# Tuning a minibinder against a cupin domain

The target, a cupin domain-containing protein from Brevundimonas: MMTAAEIIALLELQPLEGGGHHREIFRDPREVDGRSMGVTAYLLLEAGEVSAWHRVEATELWQYYDGAPLEMQIAGAVTVTATVGPGLTGDQQPQLAVPTGAWRTARSLGPWTLIGTTVAPGLNLGGGFALAPEDWSPA

The starting binder, 83 residues long: MRRRLSPETKQRIIDGLAETSEQLLELNPDVDLDVSQALFEHSIRPLAKLFPDDFGSPEVRAKMRRGHAAVIERARERRRRRS

Predicted structure:
């Protein structure tokens, strides 16, 4: 099994504020209303790293690539928990759609999880993405 | 040394990528189908790097592309029915 450090080097991932590593794989140069028509990216979360509660102004698709399963919580009328992973047992699913504007959080259930994310339209610098305040959680 | 995937896990990953494309097109009915194609092509690249024995061959990638072509055709059909 590859280590997180080996994956970071192989895929040229960059650190994110608050933990985890990320890199855009593709950003479509075509734009609508100043946002790319679509972006796909890597996201690596290691043990102890929690994706802070955040939301995006697009449908964001999370797909499993490698590592341990990833637990997600997605806020809506009720907060649901889902597991993104390759396992044949339990309630794992290999990909998960997060609706536009829904608050979500994620954590690896093991040493690390590698995820692909796809958004359409894509996020701009400073736009279409929001972090929740520290200690915030949905009702 | 690279790990090989079980046939079941490999298929779950392939299905997940196809499902991602399907959901993108269903949830974004106006997205350009060429954008969906480009997103798919770039989404499969990590697999060839991570699992070269399972996803590195042109034959496996061609099979995945045929699956995505079916996704695109279903999206075209949905768009024809809405028009």
């Amino acid at each position: 099994m590859m280590t997180a450090a080996e994956i970071i080097a192989l895929l040229e991932l960059q650190p994110l504020e608050g933990g985890g590593h990320h890199r855009e794989i593709f950003r479509d140069p075509r734009e609508v209303d100043g946002r790319s028509m679509g972006v796909t990216a890597y996201l690596l979360l290691e043990a102890g790293e929690v994706s802070a509660w955040h939301r995006v102004e697009a449908t964001e698709l999370w797909q499993y690539y490698d590592g341990a399963p990833l637990e997600m919580q997605i806020a809506g009328a009720v907060t649901v928990t889902a597991t993104v992973g390759p396992g044949l047992t339990g309630d794992q699913q290999p990909q998960l759609a997060v609706p536009t504007g829904a608050w979500r959080t994620a954590r690896s259930l093991g040493p690390w999880t590698l995820i692909g994310t796809t958004v359409a339209p894509g996020l701009n610098l400073g736009g279409g993405f929001a972090l929740a305040p520290e200690d915030w959680s949905p009702a | 040394m690279r790990r090989r995937l079980s046939p079941e896990t490999k298929q779950r990953i392939i299905d997940g990528l196809a499902e991602t494309s399907e959901q993108l097109l269903e949830l974004n009915p106006d997205v350009d189908l060429d954008v969906s194609q480009a997103l798919f092509e770039h989404s499969i690249r990590p697999l060839a790097k991570l699992f070269p024995d399972d996803f590195g061959s042109p034959e496996v990638r061609a099979k995945m592309r045929r699956g995505h072509a079916a996704v695109i055709e279903r999206a075209r059909e949905r768009r024809r029915r809405r028009s």

Two binder helices lie across the target's strands, where nonpolar and aromatic residues (F26, L61, Y65) mix with polar ones (T59, Q63, Q95), bordered by loops. All structures and outcomes here are computed by a model rather than measured. Each mutant is built from and compared with the parent sequence, the best design so far.

## 1. R12->M and L50->W

Binder R12 touches target P86, L88 and P94 and hydrogen-bonds to the G87 and Q92 backbone, while binder L50 meets target L114. What do methionine and tryptophan do here?

The mutant ranks far worse, with no reliable placement. Lost hydrogen bonds or tryptophan's bulk could be responsible.

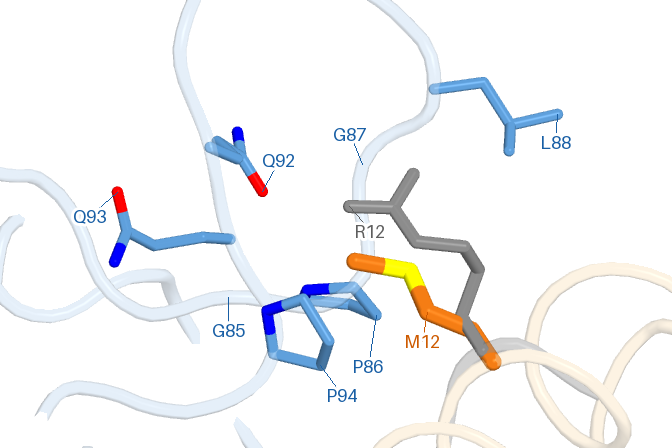
R12->M overlaid on the parent's pose, with the old side chain gray, the new orange, and target residues, including G87 and Q92, blue. These views use one predicted model apiece and draw its polar contacts as dashes; a bond that most other predictions lack is treated as absent in the text.

## 2. P46->A

Binder P46, in helix 2, rests against target Y42 and Y65. How does alanine compare?

It far outperforms proline in silico and is carried forward. Both tyrosine contacts persist, although a backbone hydrogen bond between binder S43 and target Y65 disappears. The contacts do not explain the gain; alanine probably suits the helix better.

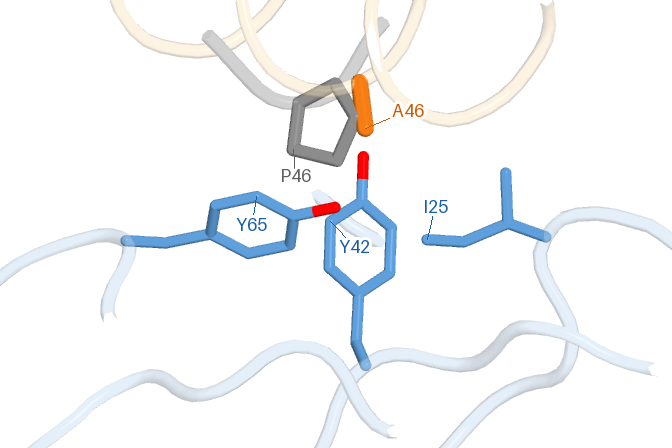
P46->A beside target Y42 and Y65.

## 3. L17->F

Binder L17, in helix 1, grazes target Q63. What happens with a larger ring?

The ranking is far worse. F17 reaches target Q63 and Y65, but binder I13 and A46 lose target Y64 and Y65, respectively. The ring may displace its neighbors.

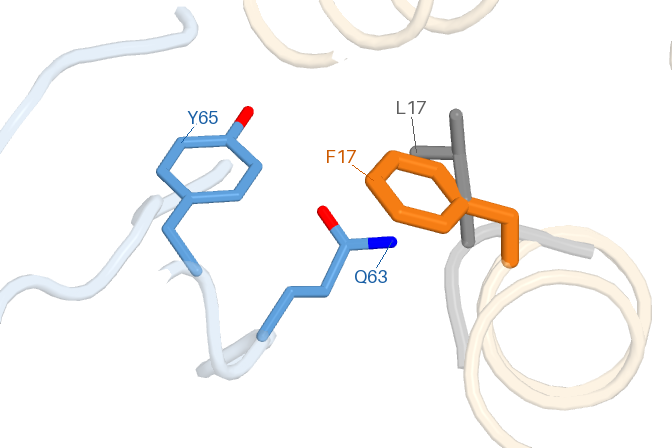
L17->F beside target Q63 and Y65.

## 4. L24->K

Binder L24, in helix 1, leans on target L61. Can lysine take its place?

This mutant underperforms badly in silico and lacks a dependable pose. Burying a charge against leucine is the likely cost.

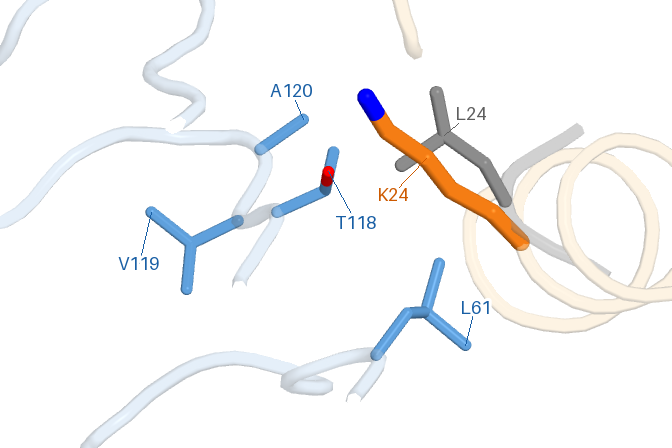
L24->K overlaid on the parent's pose near target L61 and A120.

## 5. H42->L

Binder H42, in helix 2, contacts target F26. How does leucine fare?

It ranks far worse, and the model cannot place the binder confidently. In this parent sequence, histidine's ring may help seat the helix.

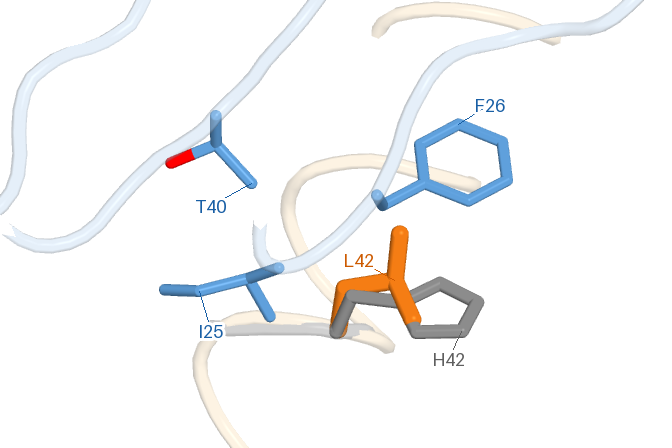
H42->L overlaid on the parent's pose near target F26 and T40.

## 6. A38->D

Binder A38, one helical turn earlier, also touches target F26. What does a negative charge do?

The mutant underperforms heavily in silico. D38 keeps that contact and forms a salt bridge with target R30, but sits near target D28, while binder L39 loses target F26. Repulsion and disturbed packing may outweigh the bridge.

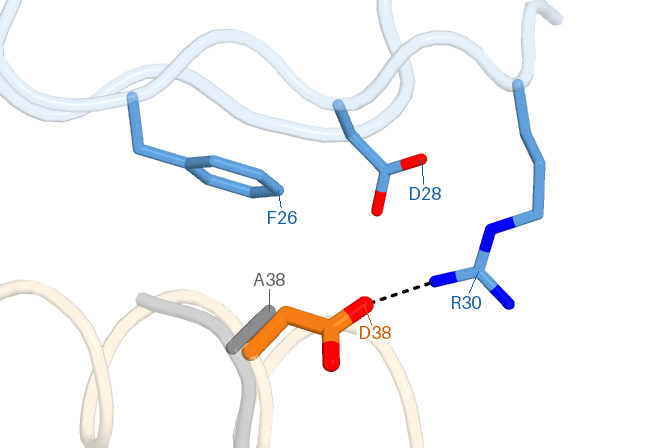
A38->D beside target F26, D28 and R30.

## 7. F51->M

Binder F51, in the loop after helix 2, lies against target D66. Can methionine substitute?

The change ranks far worse. M51 only brushes target Y65, suggesting that a broad, rigid ring covers this edge better than a flexible chain.

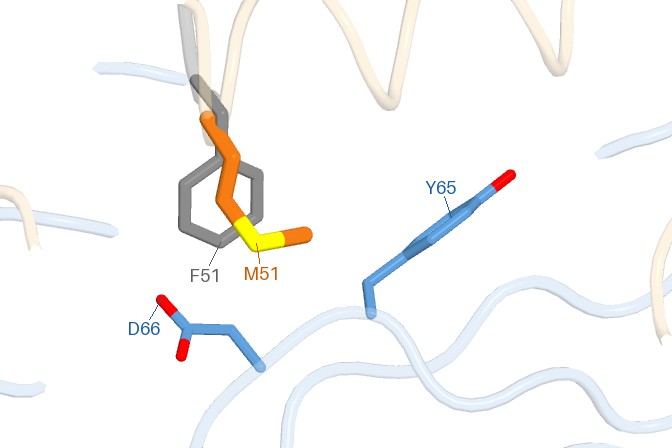
F51->M beside target Y65 and D66.

## 8. Q23->M, L27->E and A46->G

In binder helix 1, Q23 hydrogen-bonds to target Q95 and L27 touches target T59; binder A46 meets target Y42 and Y65. What if all three change?

The result ranks far worse, with its placement uncertain. Glycine may loosen helix 2, but the lost polar group or added charge could also matter.

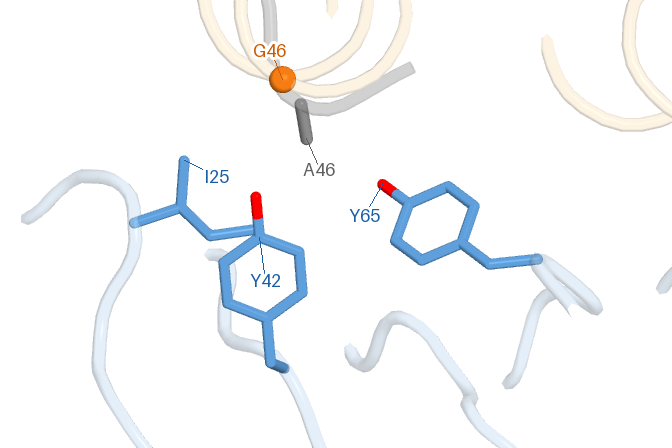
A46->G overlaid on the parent's pose near target Y42 and Y65.

## 9. N28->E, V31->K and H42->L

In the binder's connecting loop, N28 skims target T59 and A120, and V31 skims target M37 and A120. Binder H42 contacts target F26. How does this combination fare?

It ranks better and becomes the parent sequence. The pose shifts: E28 hydrogen-bonds to target T59 and T100, K31 to target T100, and L42 nestles among target F26, G38, V39, T40 and T118. Since H42->L alone ranks far worse, the loop changes probably favor a pose that accommodates leucine.

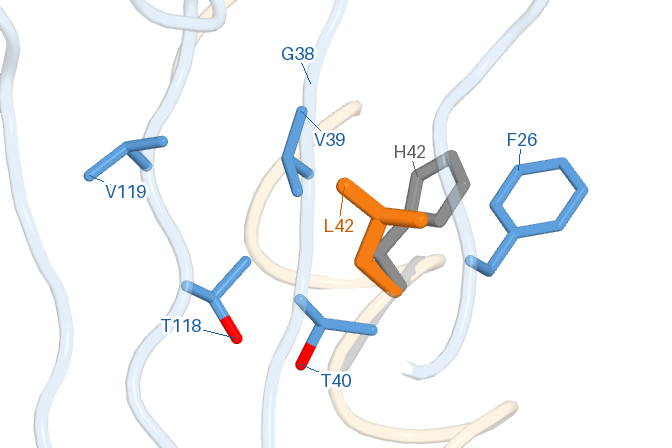
H42->L near target F26, T40 and T118, with the old binder overlaid on the new pose.

## 10. M1->R, R12->M and L42->Y

The binder's terminal M1 grazes target M2, its R12 holds the target's L88–P94 loop, and its L42 fills the patch beside target F26. What follows from replacing them?

The mutant ranks far worse. R1 has no lasting contact, and M12 touches the loop without hydrogen bonding. Binder Y42 hydrogen-bonds to target D28 and R30 but leaves V39, T40 and T118. Tyrosine may fit poorly, though its effect is not isolated.

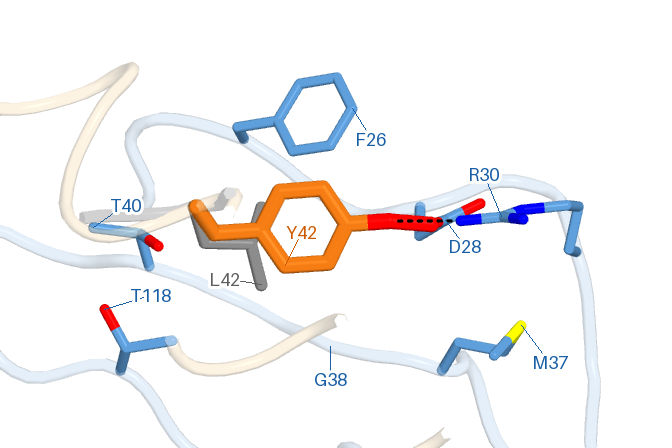
L42->Y beside target F26, D28 and R30.

## 11. E28->S

Binder E28 touches target P99 and hydrogen-bonds to T59 and T100, including the latter's backbone. Will a shorter polar side chain serve?

Serine greatly underperforms in silico, leaving no trustworthy pose. It probably lacks the reach and charge that let glutamate anchor the loop.

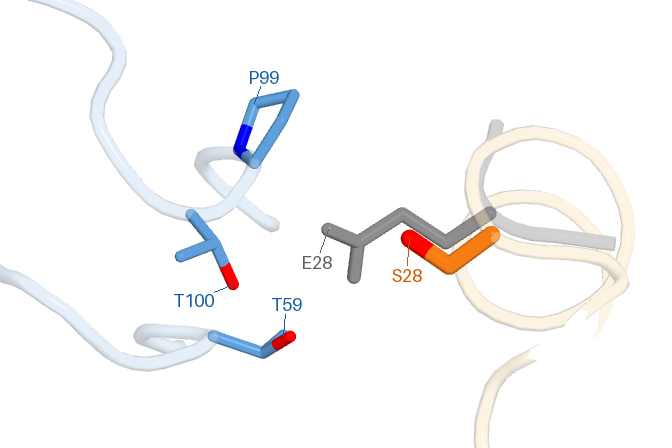
E28->S beside target T59, P99 and T100.

## 12. I13->H and V35->L

Binder I13, in helix 1, makes a backbone hydrogen bond with target Q95; binder V35, in helix 2, touches target A120. What do histidine and leucine bring?

Together they outperform the parent sequence in silico, and both are kept. H13 retains the bond and adds target P94, while L35 reaches target M37 and P121. The binder's first residues also settle against target D66. Fuller packing may explain the gain, but neither change can be credited alone.

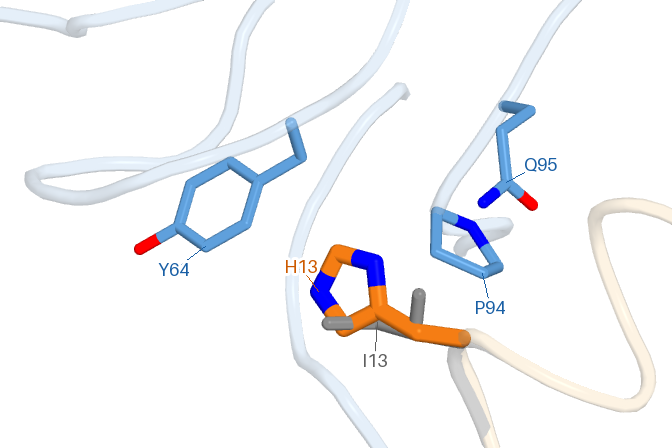
I13->H beside target Y64, P94 and Q95.

## 13. R2->N, L17->N and A38->M

Near the binder's start, R2 makes a backbone hydrogen bond with target D66. Binder L17 now contacts target L61 and Q95, and binder A38 target M37. How do the replacements compare?

They rank far worse. N2 loses steady contact and N17 hardly reaches target Q95, although M38 adds target A120. Losing nonpolar cover over target L61 is one plausible cause.

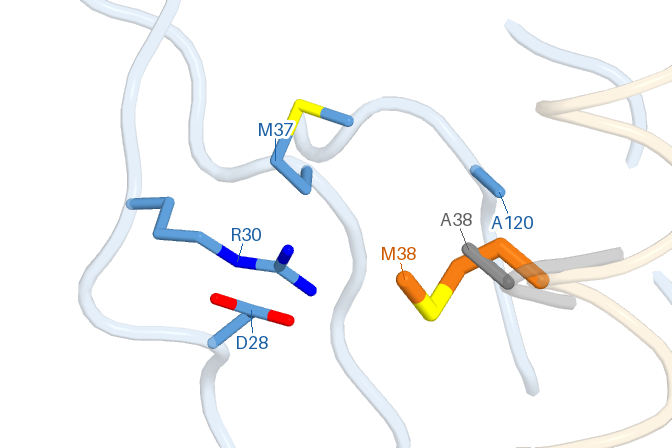
A38->M beside target M37 and A120.

## 14. E8->Q and D34->N

Binder E8, in helix 1, rests on target L88; binder D34, in helix 2, brushes target M37. Does neutralizing them matter?

The mutant ranks about the same, so the parent sequence stays. Both contacts persist, suggesting that these charges contribute little.

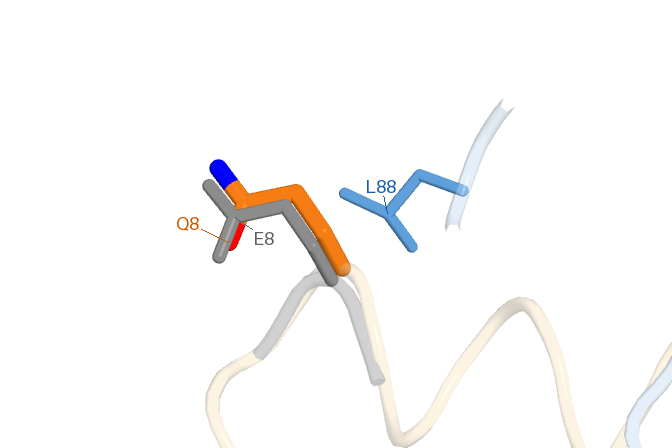
E8->Q beside target L88.

## 15. L27->A and A38->G

Binder L27 lightly touches target P99, and binder A38 sits against target M37. What does trimming both do?

The pair underperforms by a wide margin in silico. Neither new residue holds a contact, and binder T20 loses target L61. Reduced packing or a glycine-weakened helix could explain it.

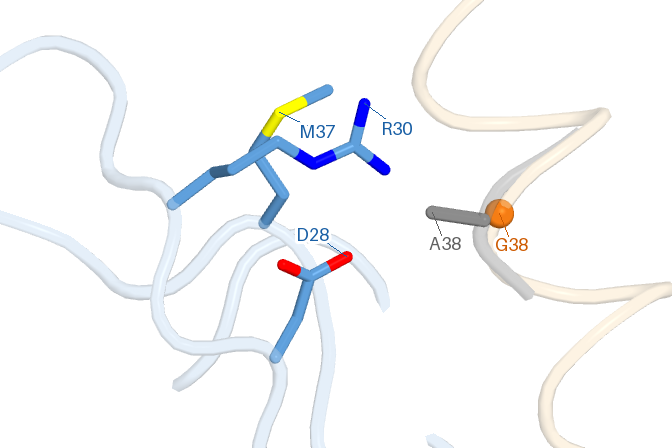
A38->G near target D28, R30 and M37.

## 16. E8->A and L42->K

Binder E8 contacts target L88, while binder L42 sits among target F26, V39 and T118. How do alanine and lysine fare?

They rank far worse, and no convincing pose emerges. Charge in a largely nonpolar patch is the likelier cause, since position 8 tolerates glutamine, though alanine there is untested alone.

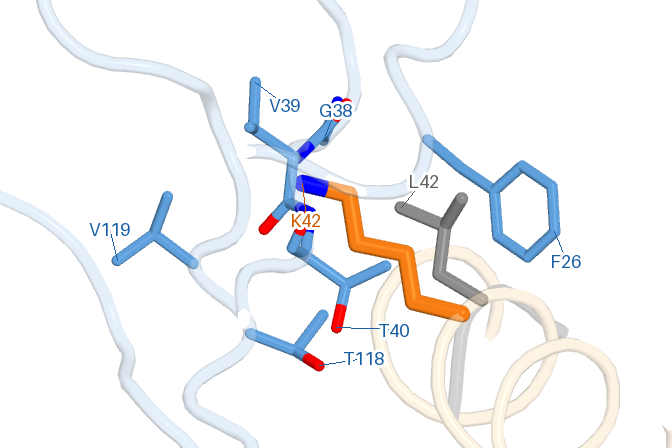
L42->K overlaid on the parent's pose near target F26, V39 and T118.

## What this target wants

The best design is mutant 12, which ranks far better than the start and has a confidently predicted interface. It carries I13->H, N28->E, V31->K, V35->L, H42->L and P46->A.

Its sequence: MRRRLSPETKQRHIDGLAETSEQLLELEPDKDLDLSQALFELSIRALAKLFPDDFGSPEVRAKMRRGHAAVIERARERRRRRS

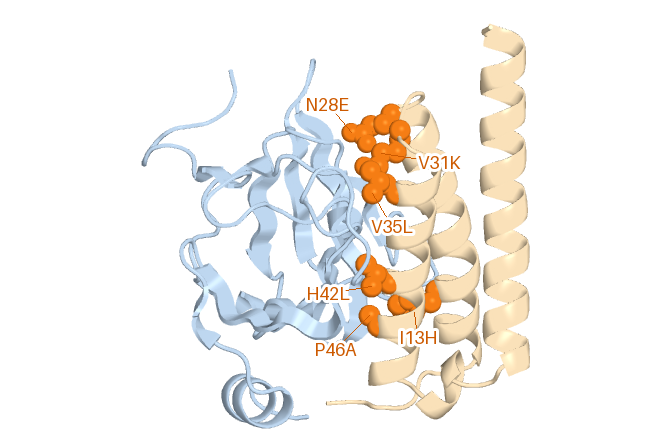
The final complex, with the target pale blue, the binder pale orange and changed side chains as orange spheres.

The predictions favor a leucine-rich core: binder L17 and L39 on target L61, binder L24 on target T59 and A97, and binder L35 on target M37 and P121. Binder L42 suits the target's F26 patch, but is favored only alongside the loop changes. Binder L47, L50 and aromatic F51 cover target Y65.

Around that core, they favor long polar side chains: binder E28 reaching target T59 and T100, supported by binder K31, and binder R12 bonding to the target's G87 and Q92 backbone, with binder H13 against target P94. Small, helix-friendly alanine is preferred at binder positions 38 and 46.

The predictions argue against charge at binder positions 24, 38 and 42, a bulky ring at 17, a short side chain at 28, and proline or probably glycine within helix 2.